The starting design is a 90-residue helical minibinder that rests helices 1, 2 and 4 against its target, a SiaC family regulatory phosphoprotein domain-containing protein from Pseudomonadota. All structures and changes in binding described here are computed from modelled interfaces, and none is measured.

Target sequence: MTDTTLPTVIVLAATSATPEVNFDFAAHRLVLKGEAYPENAAAFFRPLLQAVESWLEEIPAESAPLQLHVALSYFNSSSTKLLFEFFESLNGFAKRGKACELHWYYDADDDISEEFGQEVSLDFPALAVFLTPDLNAC

Starting binder: QIEYLFDMSDPAVAREARRNFRELIRAMTDDQVNRLDAMLLRLFREGASAREMLAAFRQFLREEGVDGFSDEAVKLILDAMIEQFARQAR

Predicted structure:
């Protein structure tokens, strides 16, 4: 890799209403961890999605998969919408040969989160989805 | 005591409700989802009945021009949202 304009990292501390963000583009590892019910979900998530999309446009198709790790104990309706936008975007890049993975973590007794992860796998078939019934494994 | 319009203890009913809910939020704008969620959550916290919340929800959909959901789907969606409100951490 000789392109020095590639993105670095995005690190945001968790708040009572927003998850911890640790996007390490050089490592192909993006982490969202905690709870998500921001007052303005678009203001929180959309800049993150735009950064991911910009980076995916720049990398070669043969690159190692980009891994998105999501461990959310709770997420509200508006955050759910933005998560679908993430998954739809990654699915689109995967169809173009830029491999993307979703690693979805949830408590084993959280039927709602488990069901959500299963539905994502069905709705976004080019996105490789890995379900882990242990929220703390992330 | 959580009041639902359908039997949400039935896993099949709960799954159908959640699928309809996810279809709605994908059909609306970010701003519409934020405003709907805030309005219904406020009513829930104030102790409004499921029927009162349904009336407000129907009015919201009409005012916003959100179409394409049957009367049954709207009721199922409300139950999914009530379930979510009951889960929310303070």
């Amino acid at each position: 890799m000789t392109d020095t304009t590639l993105p670095t990292v995005i690190v945001l501390a968790a708040t009572s209403a927003t998850p911890e963000v640790n996007f390490d583009f050089a490592a192909h590892r993006l982490v969202l961890k905690g709870e998500a019910y921001p007052e303005n979900a678009a203001a929180f998530f959309r800049p993150l999605l735009q950064a991911v999309e910009s980076w995916l446009e720049e990398i070669p198709a043969e690159s190692a998969p980009l891994q998105l790790h999501v461990a959310l104990s709770y997420f509200n309706s508006s955050s759910t919408k933005l998560l679908f936008e993430f998954f739809e975007s990654l699915n689109g890049f995967a169809k173009r040969g830029k491999a993307c993975e979703l690693h979805w973590y949830y408590d084993a007794d959280d039927d709602i989160s488990e069901e959500f992860g299963q539905e994502v796998s069905l709705d976004f078939p080019a996105l490789a989805v890995f379900l882990t019934p242990d929220l703390n494994a992330c | 005591q959580i009041e639902y319009l359908f039997d949400m203890s039935d896993p099949a009913v709960a799954r159908e409700a959640r699928r309809n809910f996810r279809e709605l939020i994908r059909a609306m704008t970010d701003d519409q989802v934020n405003r709907l969620d805030a309005m219904l959550l406020r009513l829930f916290r104030e102790g409004a009945s499921a029927r009162e919340m349904l009336a407000a929800f129907r009015q919201f959909l009409r005012e916003e021009g959100v179409d394409g959901f049957s009367d049954e789907a709207v009721k199922l969606i409300l139950d999914a949202m009530i379930e979510q409100f009951a889960r929310q951490a303070r």

Binder helix 1 lays I25 against target T80 and K81, while its arginines pair with target E115 and D123. Helix 2 crosses target S77 and S78, and helix 4 meets target Y74 and I112. Each candidate is made from, and compared with, the best design so far, called the template. Residues belong to the binder unless marked as the target's.

Problem: D37, on helix 2, touches target S77 and hydrogen bonds to it. What does D37E do?

Solution: It is predicted to boost binding and becomes the template. E37 touches target N76 and hydrogen bonds to the backbones and side chains of target S77 and S78. The extra methylene probably brings the carboxylate within better reach of these serines in this setting.

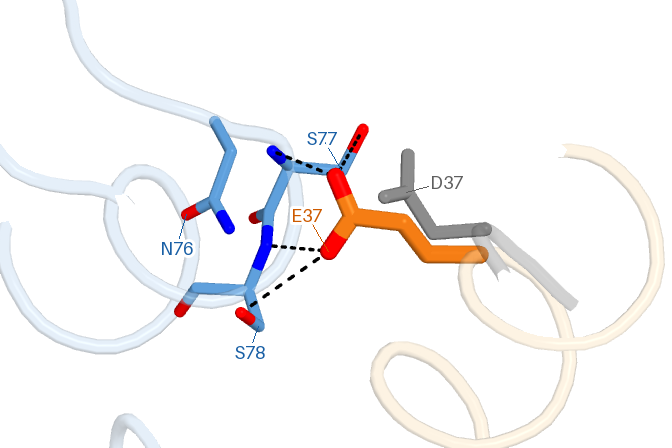
D37E beside target N76, S77 and S78, with the old side chain gray, the new one orange and target residues blue. Throughout, dashed lines are the polar contacts of just the one model drawn; the text goes by what most predictions agree on, which may be fewer bonds.

Problem: Also on helix 2, N34 only grazes target E39 and S78, and A38 has no lasting contact. How do N34Q and A38D fare together?

Solution: The pair is predicted to stabilize the complex, and both mutations are carried forward. Q34 hydrogen bonds to the backbone of target E39 and A41 and rests on target S78. D38 stays out of contact, so glutamine is the likelier contributor, though this candidate cannot separate them.

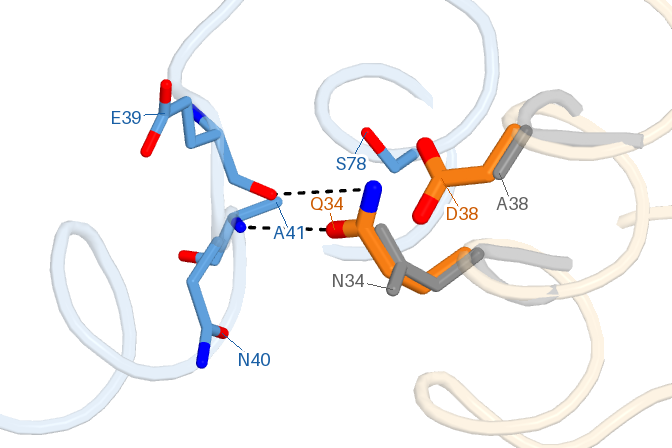
N34Q and A38D, with target E39, N40, A41 and S78.

Problem: On helix 4, Q84 hydrogen bonds to target Y74, F75 and S77, while Q88 lies against target Y37 and Y74, bonding to the latter. What follows from Q84Y with Q88Y?

Solution: This combination is predicted to diminish binding. Both tyrosines touch target I112, and Y88 bonds to target D110, but E37 loses its hydrogen bonds to target S78. Accommodating both rings may disturb the neighboring polar contacts.

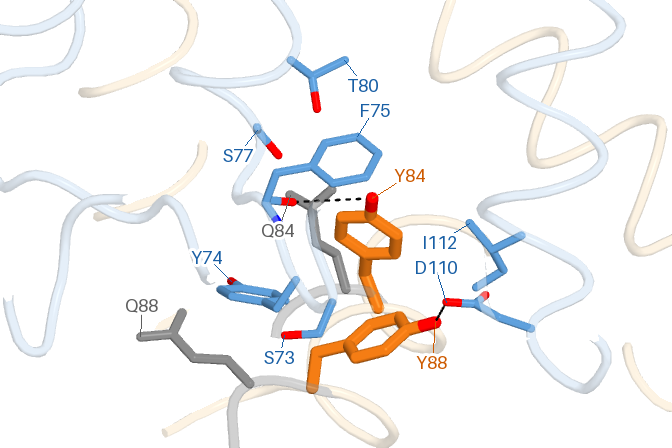
Q84Y and Q88Y among target Y74, F75, S77, D110 and I112.

Problem: E37 bonds to target S77 and S78, and Q84 to target Y74, F75 and S77. What if both shorten, through E37D and Q84D?

Solution: Predicted binding is about the same, and the template stays. D37 holds only target S77, and D84 bonds to target Y74. The contacts do not explain why reversing D37E costs nothing here; its benefit may depend on the residue at 84.

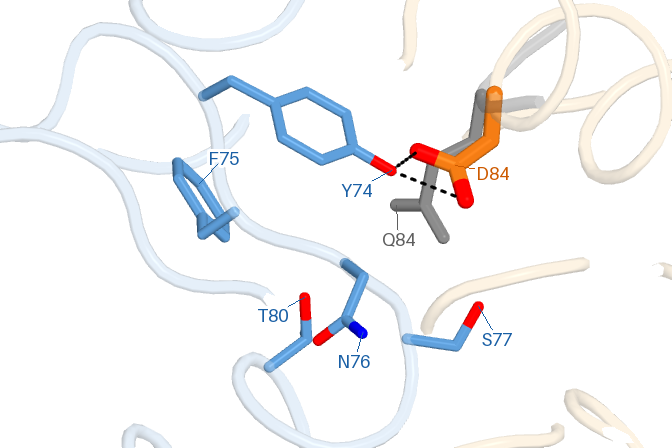
Q84D near target Y74, F75, N76 and S77.

Problem: R22, on helix 1, lies against target F84 and F116 and pairs with target E119. Q34 reaches the backbone of target E39 and A41. What comes of R22Y with Q34N?

Solution: Together they are predicted to be harmless, but are not kept. Y22 contacts target T80, F84 and F116, N34 bonds to target S78 instead of the backbone, and R19 takes over the salt bridge to target E119. Gains and losses may cancel.

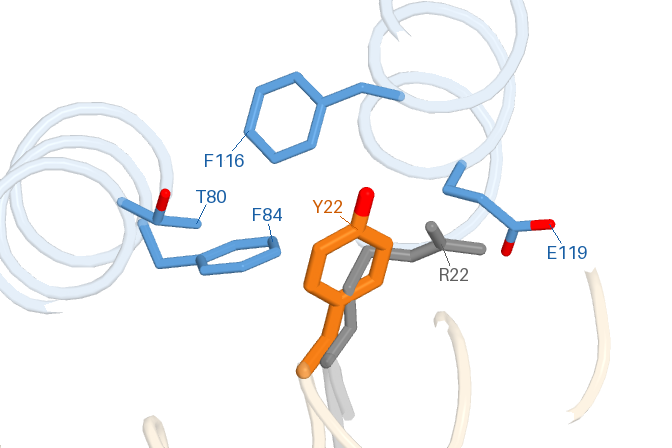
R22Y with target T80, F84, F116 and E119.

Problem: Q84 sits against target Y74 and N76 and bonds to target F75 and S77. How does Q84F compare?

Solution: The modelled complex is about as stable as before, so the template holds. The binder's new phenylalanine keeps the backbone hydrogen bond to target Y74 and leans on target N76 and S77. Glutamine's side-chain bonds seem dispensable.

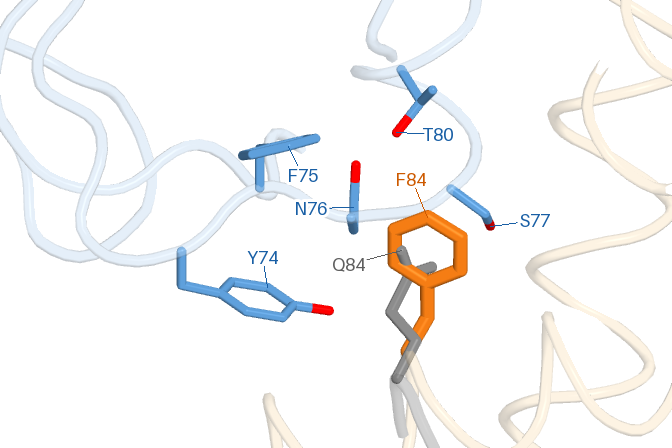
Q84F beside target Y74, N76 and S77.

Problem: Y4 lies in a loop with no persistent target contact, and Q88 touches target Y37 and Y74. What is the effect of Y4R with Q88N?

Solution: The candidate is predicted to destabilize the complex greatly. N88 touches only target Y74, and helix 1 contacts shift, with R15 leaving target E115 and R18 leaving target I112. Y4R might act through the binder's own fold, but neither mutation is isolated and the cause is uncertain.

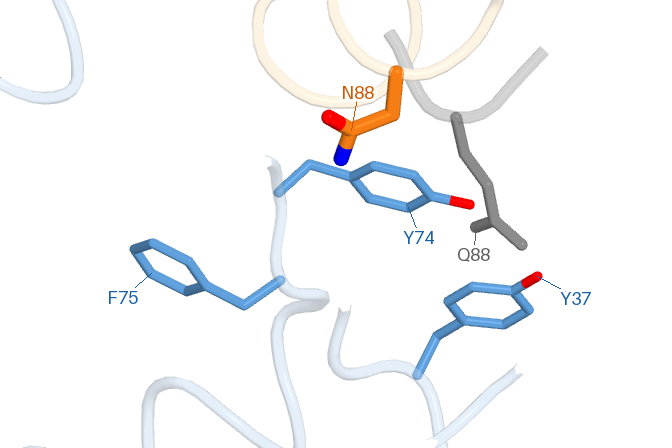
Q88N with target Y37, Y74 and F75.

Problem: Q84 bonds to target Y74, F75 and S77, and Q88 to target Y74. What happens when Q84E accompanies Q88N?

Solution: Binding is predicted to be essentially unchanged, and neither mutation is kept. E84 still bonds to target S77, while N88 touches target Y74 without bonding. Asparagine is tolerated here, which casts suspicion on Y4R in the previous candidate.

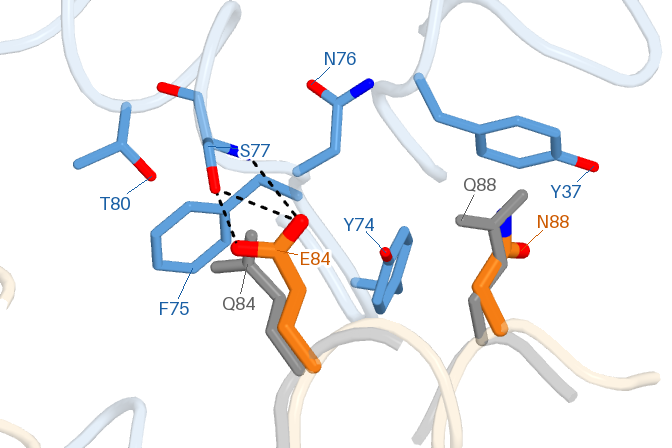
Q84E and Q88N near target Y37, Y74, N76 and S77.

Problem: I25, on helix 1, nestles among target T80, K81 and F84, its backbone bonding to that lysine. What does I25E do?

Solution: It is predicted to be very harmful. No reliable binding arrangement emerges, so new contacts cannot be described. The likely cost is burying a carboxylate where a hydrocarbon side chain covers a largely nonpolar patch.

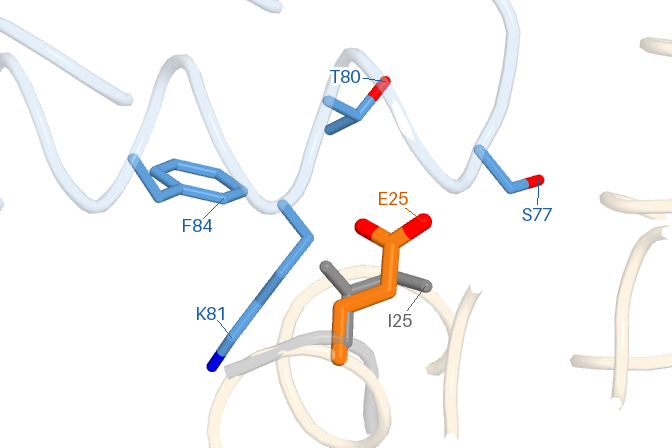
I25E laid onto the template's pose, with target S77, T80, K81 and F84.

Problem: E37 bonds to target S77 and S78, and E83, on helix 4, touches target I112. How do E37H and E83Y fare?

Solution: They are predicted to diminish binding sharply. Y83 still touches target I112, but H37 merely brushes target S77. Losing the carboxylate's bonds to the serines is the likelier cause, although the tyrosine may contribute.

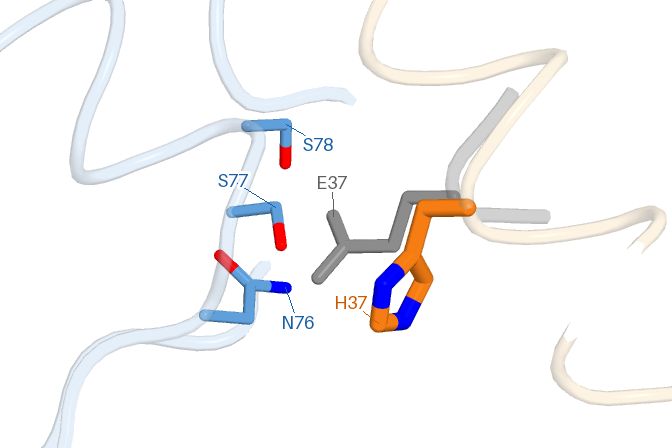
E37H beside target N76, S77 and S78.

Problem: Q34 bonds to the backbone of target E39 and A41. What does Q34N do on its own?

Solution: This mutation is predicted to destabilize the complex. N34 only skims target E39 and S78, its amide apparently too short to reach the backbone. Since D38 remains, this supports a real contribution from Q34, and suggests that R22Y compensates when paired with Q34N.

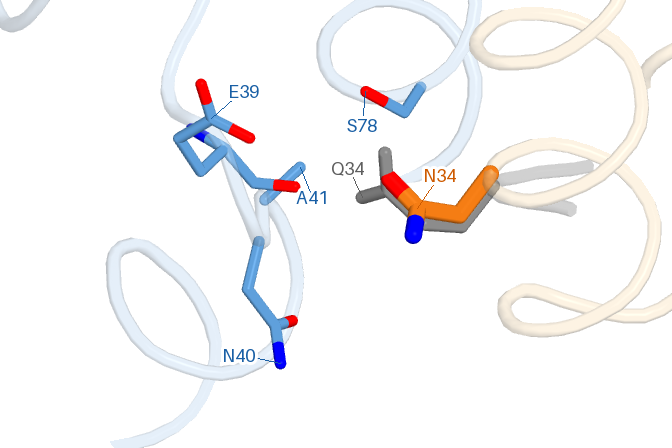
Q34N with target E39, N40, A41 and S78.

Problem: Q88 touches target Y37 and hydrogen bonds to target Y74. Where does Q88V leave binding?

Solution: The mutation is predicted to be harmless, and the template stands. V88 retains only the contact with target Y74, so the hydrogen bond and the touch on target Y37 probably add little.

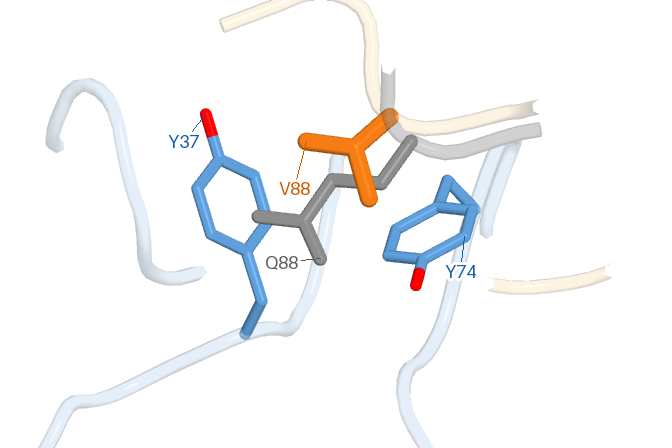
Q88V next to target Y37 and Y74.

Problem: R15, on helix 1, lies against target E115. What follows from R15Y?

Solution: A large loss of binding is predicted. Y15 touches target E115 and bonds to target E119, while helix 4 loses contacts with target Y37 and Y74. Removing a positive charge beside this acidic surface may cost more than the new hydrogen bond returns.

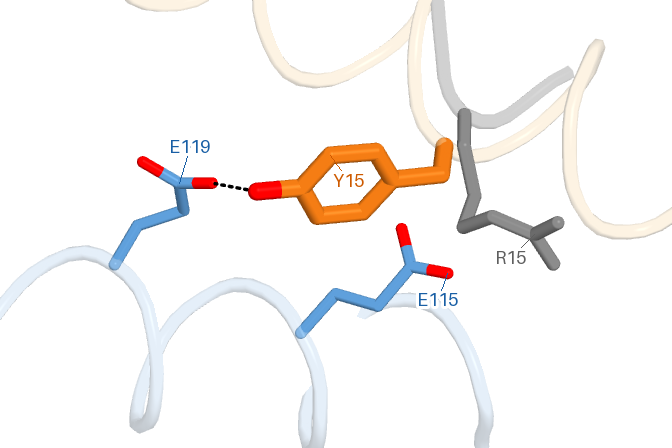
R15Y with target E115 and E119.

Problem: Q84 bonds to target Y74, F75 and S77. What does Q84D do when E37 stays in place?

Solution: It is predicted to be neutral and is not kept. D84 touches and bonds to target Y74 alone. With phenylalanine also accepted, this position appears not to need one particular chemistry.

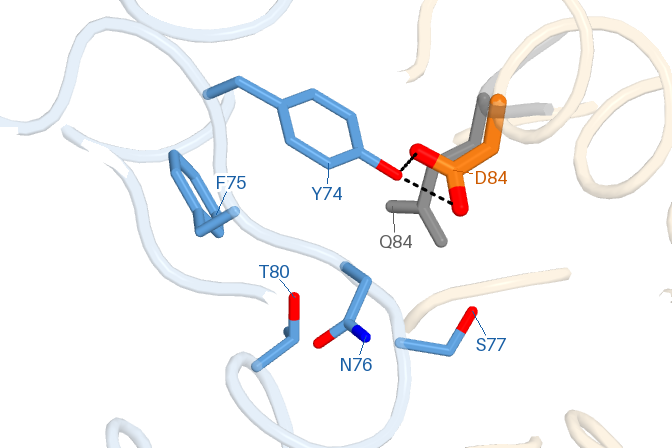
Q84D among target Y74, F75, N76, S77 and T80.

Problem: F21, on helix 1, rests on target S77. What is the effect of F21Y?

Solution: The mutation is predicted to be helpful and joins the template. Y21 keeps the ring contact and adds a hydrogen bond to target S77, although E37 and Q84 give up theirs to that side chain. The hydroxyl plausibly gives the serine a well-placed partner without sacrificing packing.

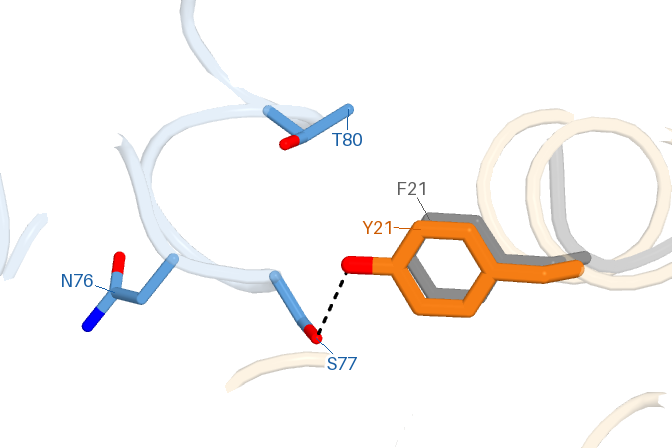
F21Y beside target N76, S77 and T80.

Problem: Q34 still rests on target S78 and bonds to the backbone of target E39 and A41. How does Q34I compare?

Solution: Isoleucine is predicted to diminish binding. It makes only glancing contact with target N40, A41, A42 and S78. Its side chain cannot hydrogen bond, so together with Q34N this suggests that both length and a polar tip matter.

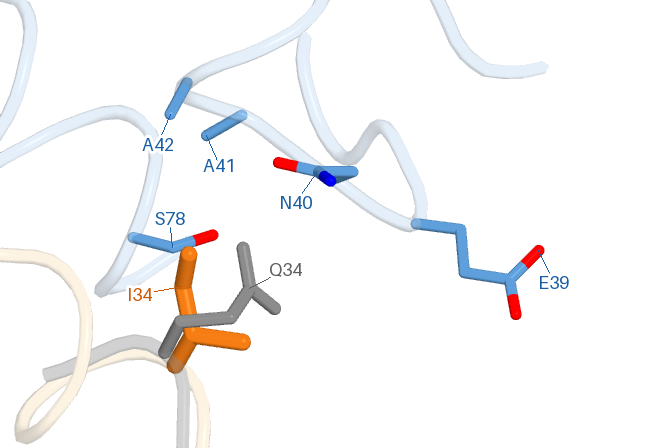
Q34I with target E39, N40, A41, A42 and S78.

Problem: R26, on helix 1, lies on target F84, pairs with target D123 and bonds through its backbone to target K81. Q34 bonds to target E39 and A41. What comes of R26I with Q34I?

Solution: The pair is predicted to destabilize the complex severely. I26 keeps only the contact with target F84, I34 makes no hydrogen bonds, and R22 loses its salt bridge to target E115. The drop exceeds that of Q34I alone, suggesting an added cost from losing the arginine.

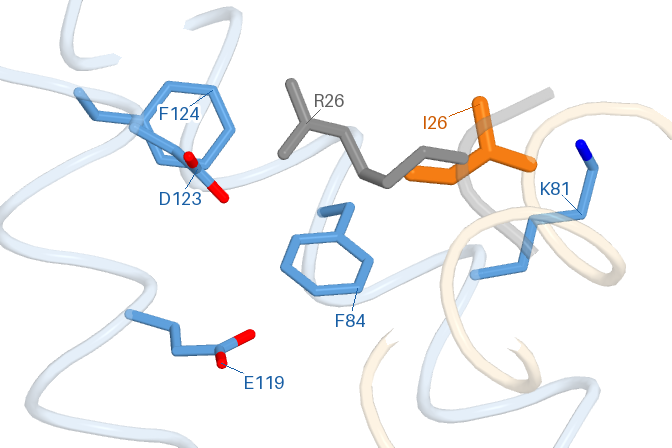
R26I near target K81, F84, E119 and D123.

Problem: R26 spans target K81, F84 and D123. What does the single mutation R26M do?

Solution: It is predicted to be harmful. M26 lies against target K81 and F84 but cannot pair with target D123, and R22 shifts to that aspartate, leaving target E115 and F116. A long nonpolar chain seems unable to stand in for the charge.

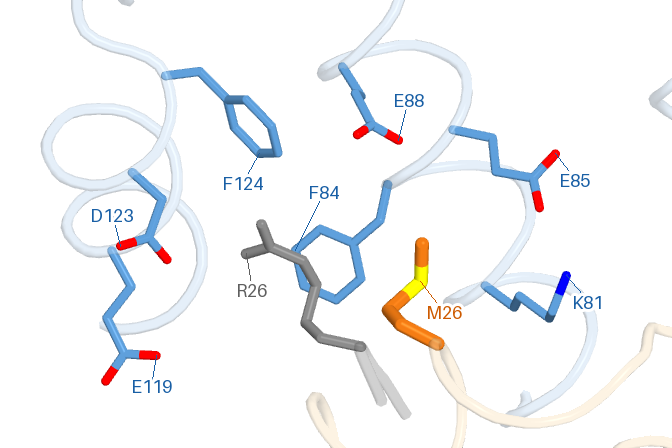
R26M with target K81, F84, E119 and D123.

Problem: E37 bonds to target S77 and S78, and E83 touches target I112. How do E37L and E83L fare?

Solution: They are predicted to diminish binding greatly, and the binder cannot be placed on the target with any certainty. Leucine's side chain cannot bond to the serines, which again points to position 37, though position 83 changes here too.

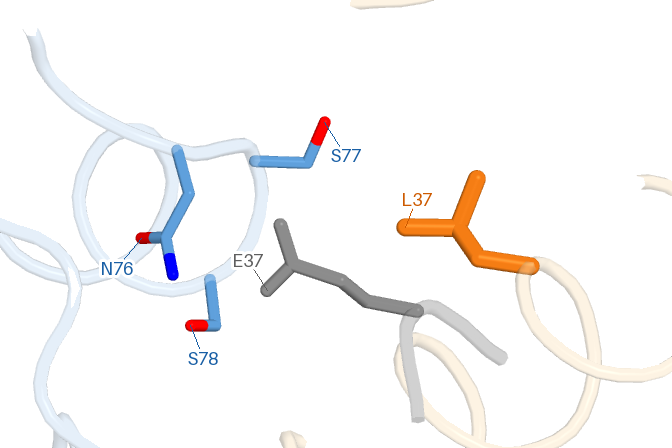
E37L beside target N76, S77 and S78.

The best design overall is the F21Y candidate, which also carries N34Q, D37E and A38D. It is predicted to bind far better than the start, with a confidently modelled interface.

Final binder: QIEYLFDMSDPAVAREARRNYRELIRAMTDDQVQRLEDMLLRLFREGASAREMLAAFRQFLREEGVDGFSDEAVKLILDAMIEQFARQAR

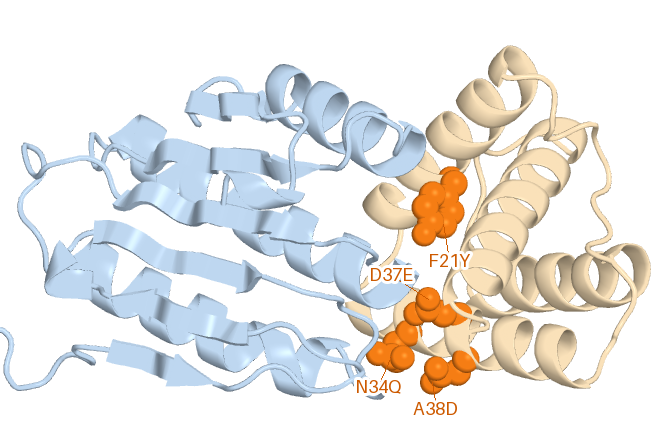
The whole final complex, target pale blue and binder pale orange, with side chains that differ from the start as orange spheres.

The predictions favor polar side chains with enough reach around target S77 and S78: glutamate at 37 for the serines and their backbone, tyrosine at 21 for target S77, and glutamine at 34 for the backbone of target E39 and A41. Beside them, they favor a hydrophobic residue at 25 against target T80, K81 and F84, and arginines at 15 and 26 facing the acidic stretch from target E115 to D123.

Positions 84 and 88, near target Y74, accept several side chains, though tyrosines at both are disfavored. The predictions argue against an acid at 25, removing the positive charge at 15 or 26, and a shorter or nonpolar residue at 34. Less certainly, because the evidence comes from paired mutations, they also argue against histidine or leucine at 37 and arginine at 4.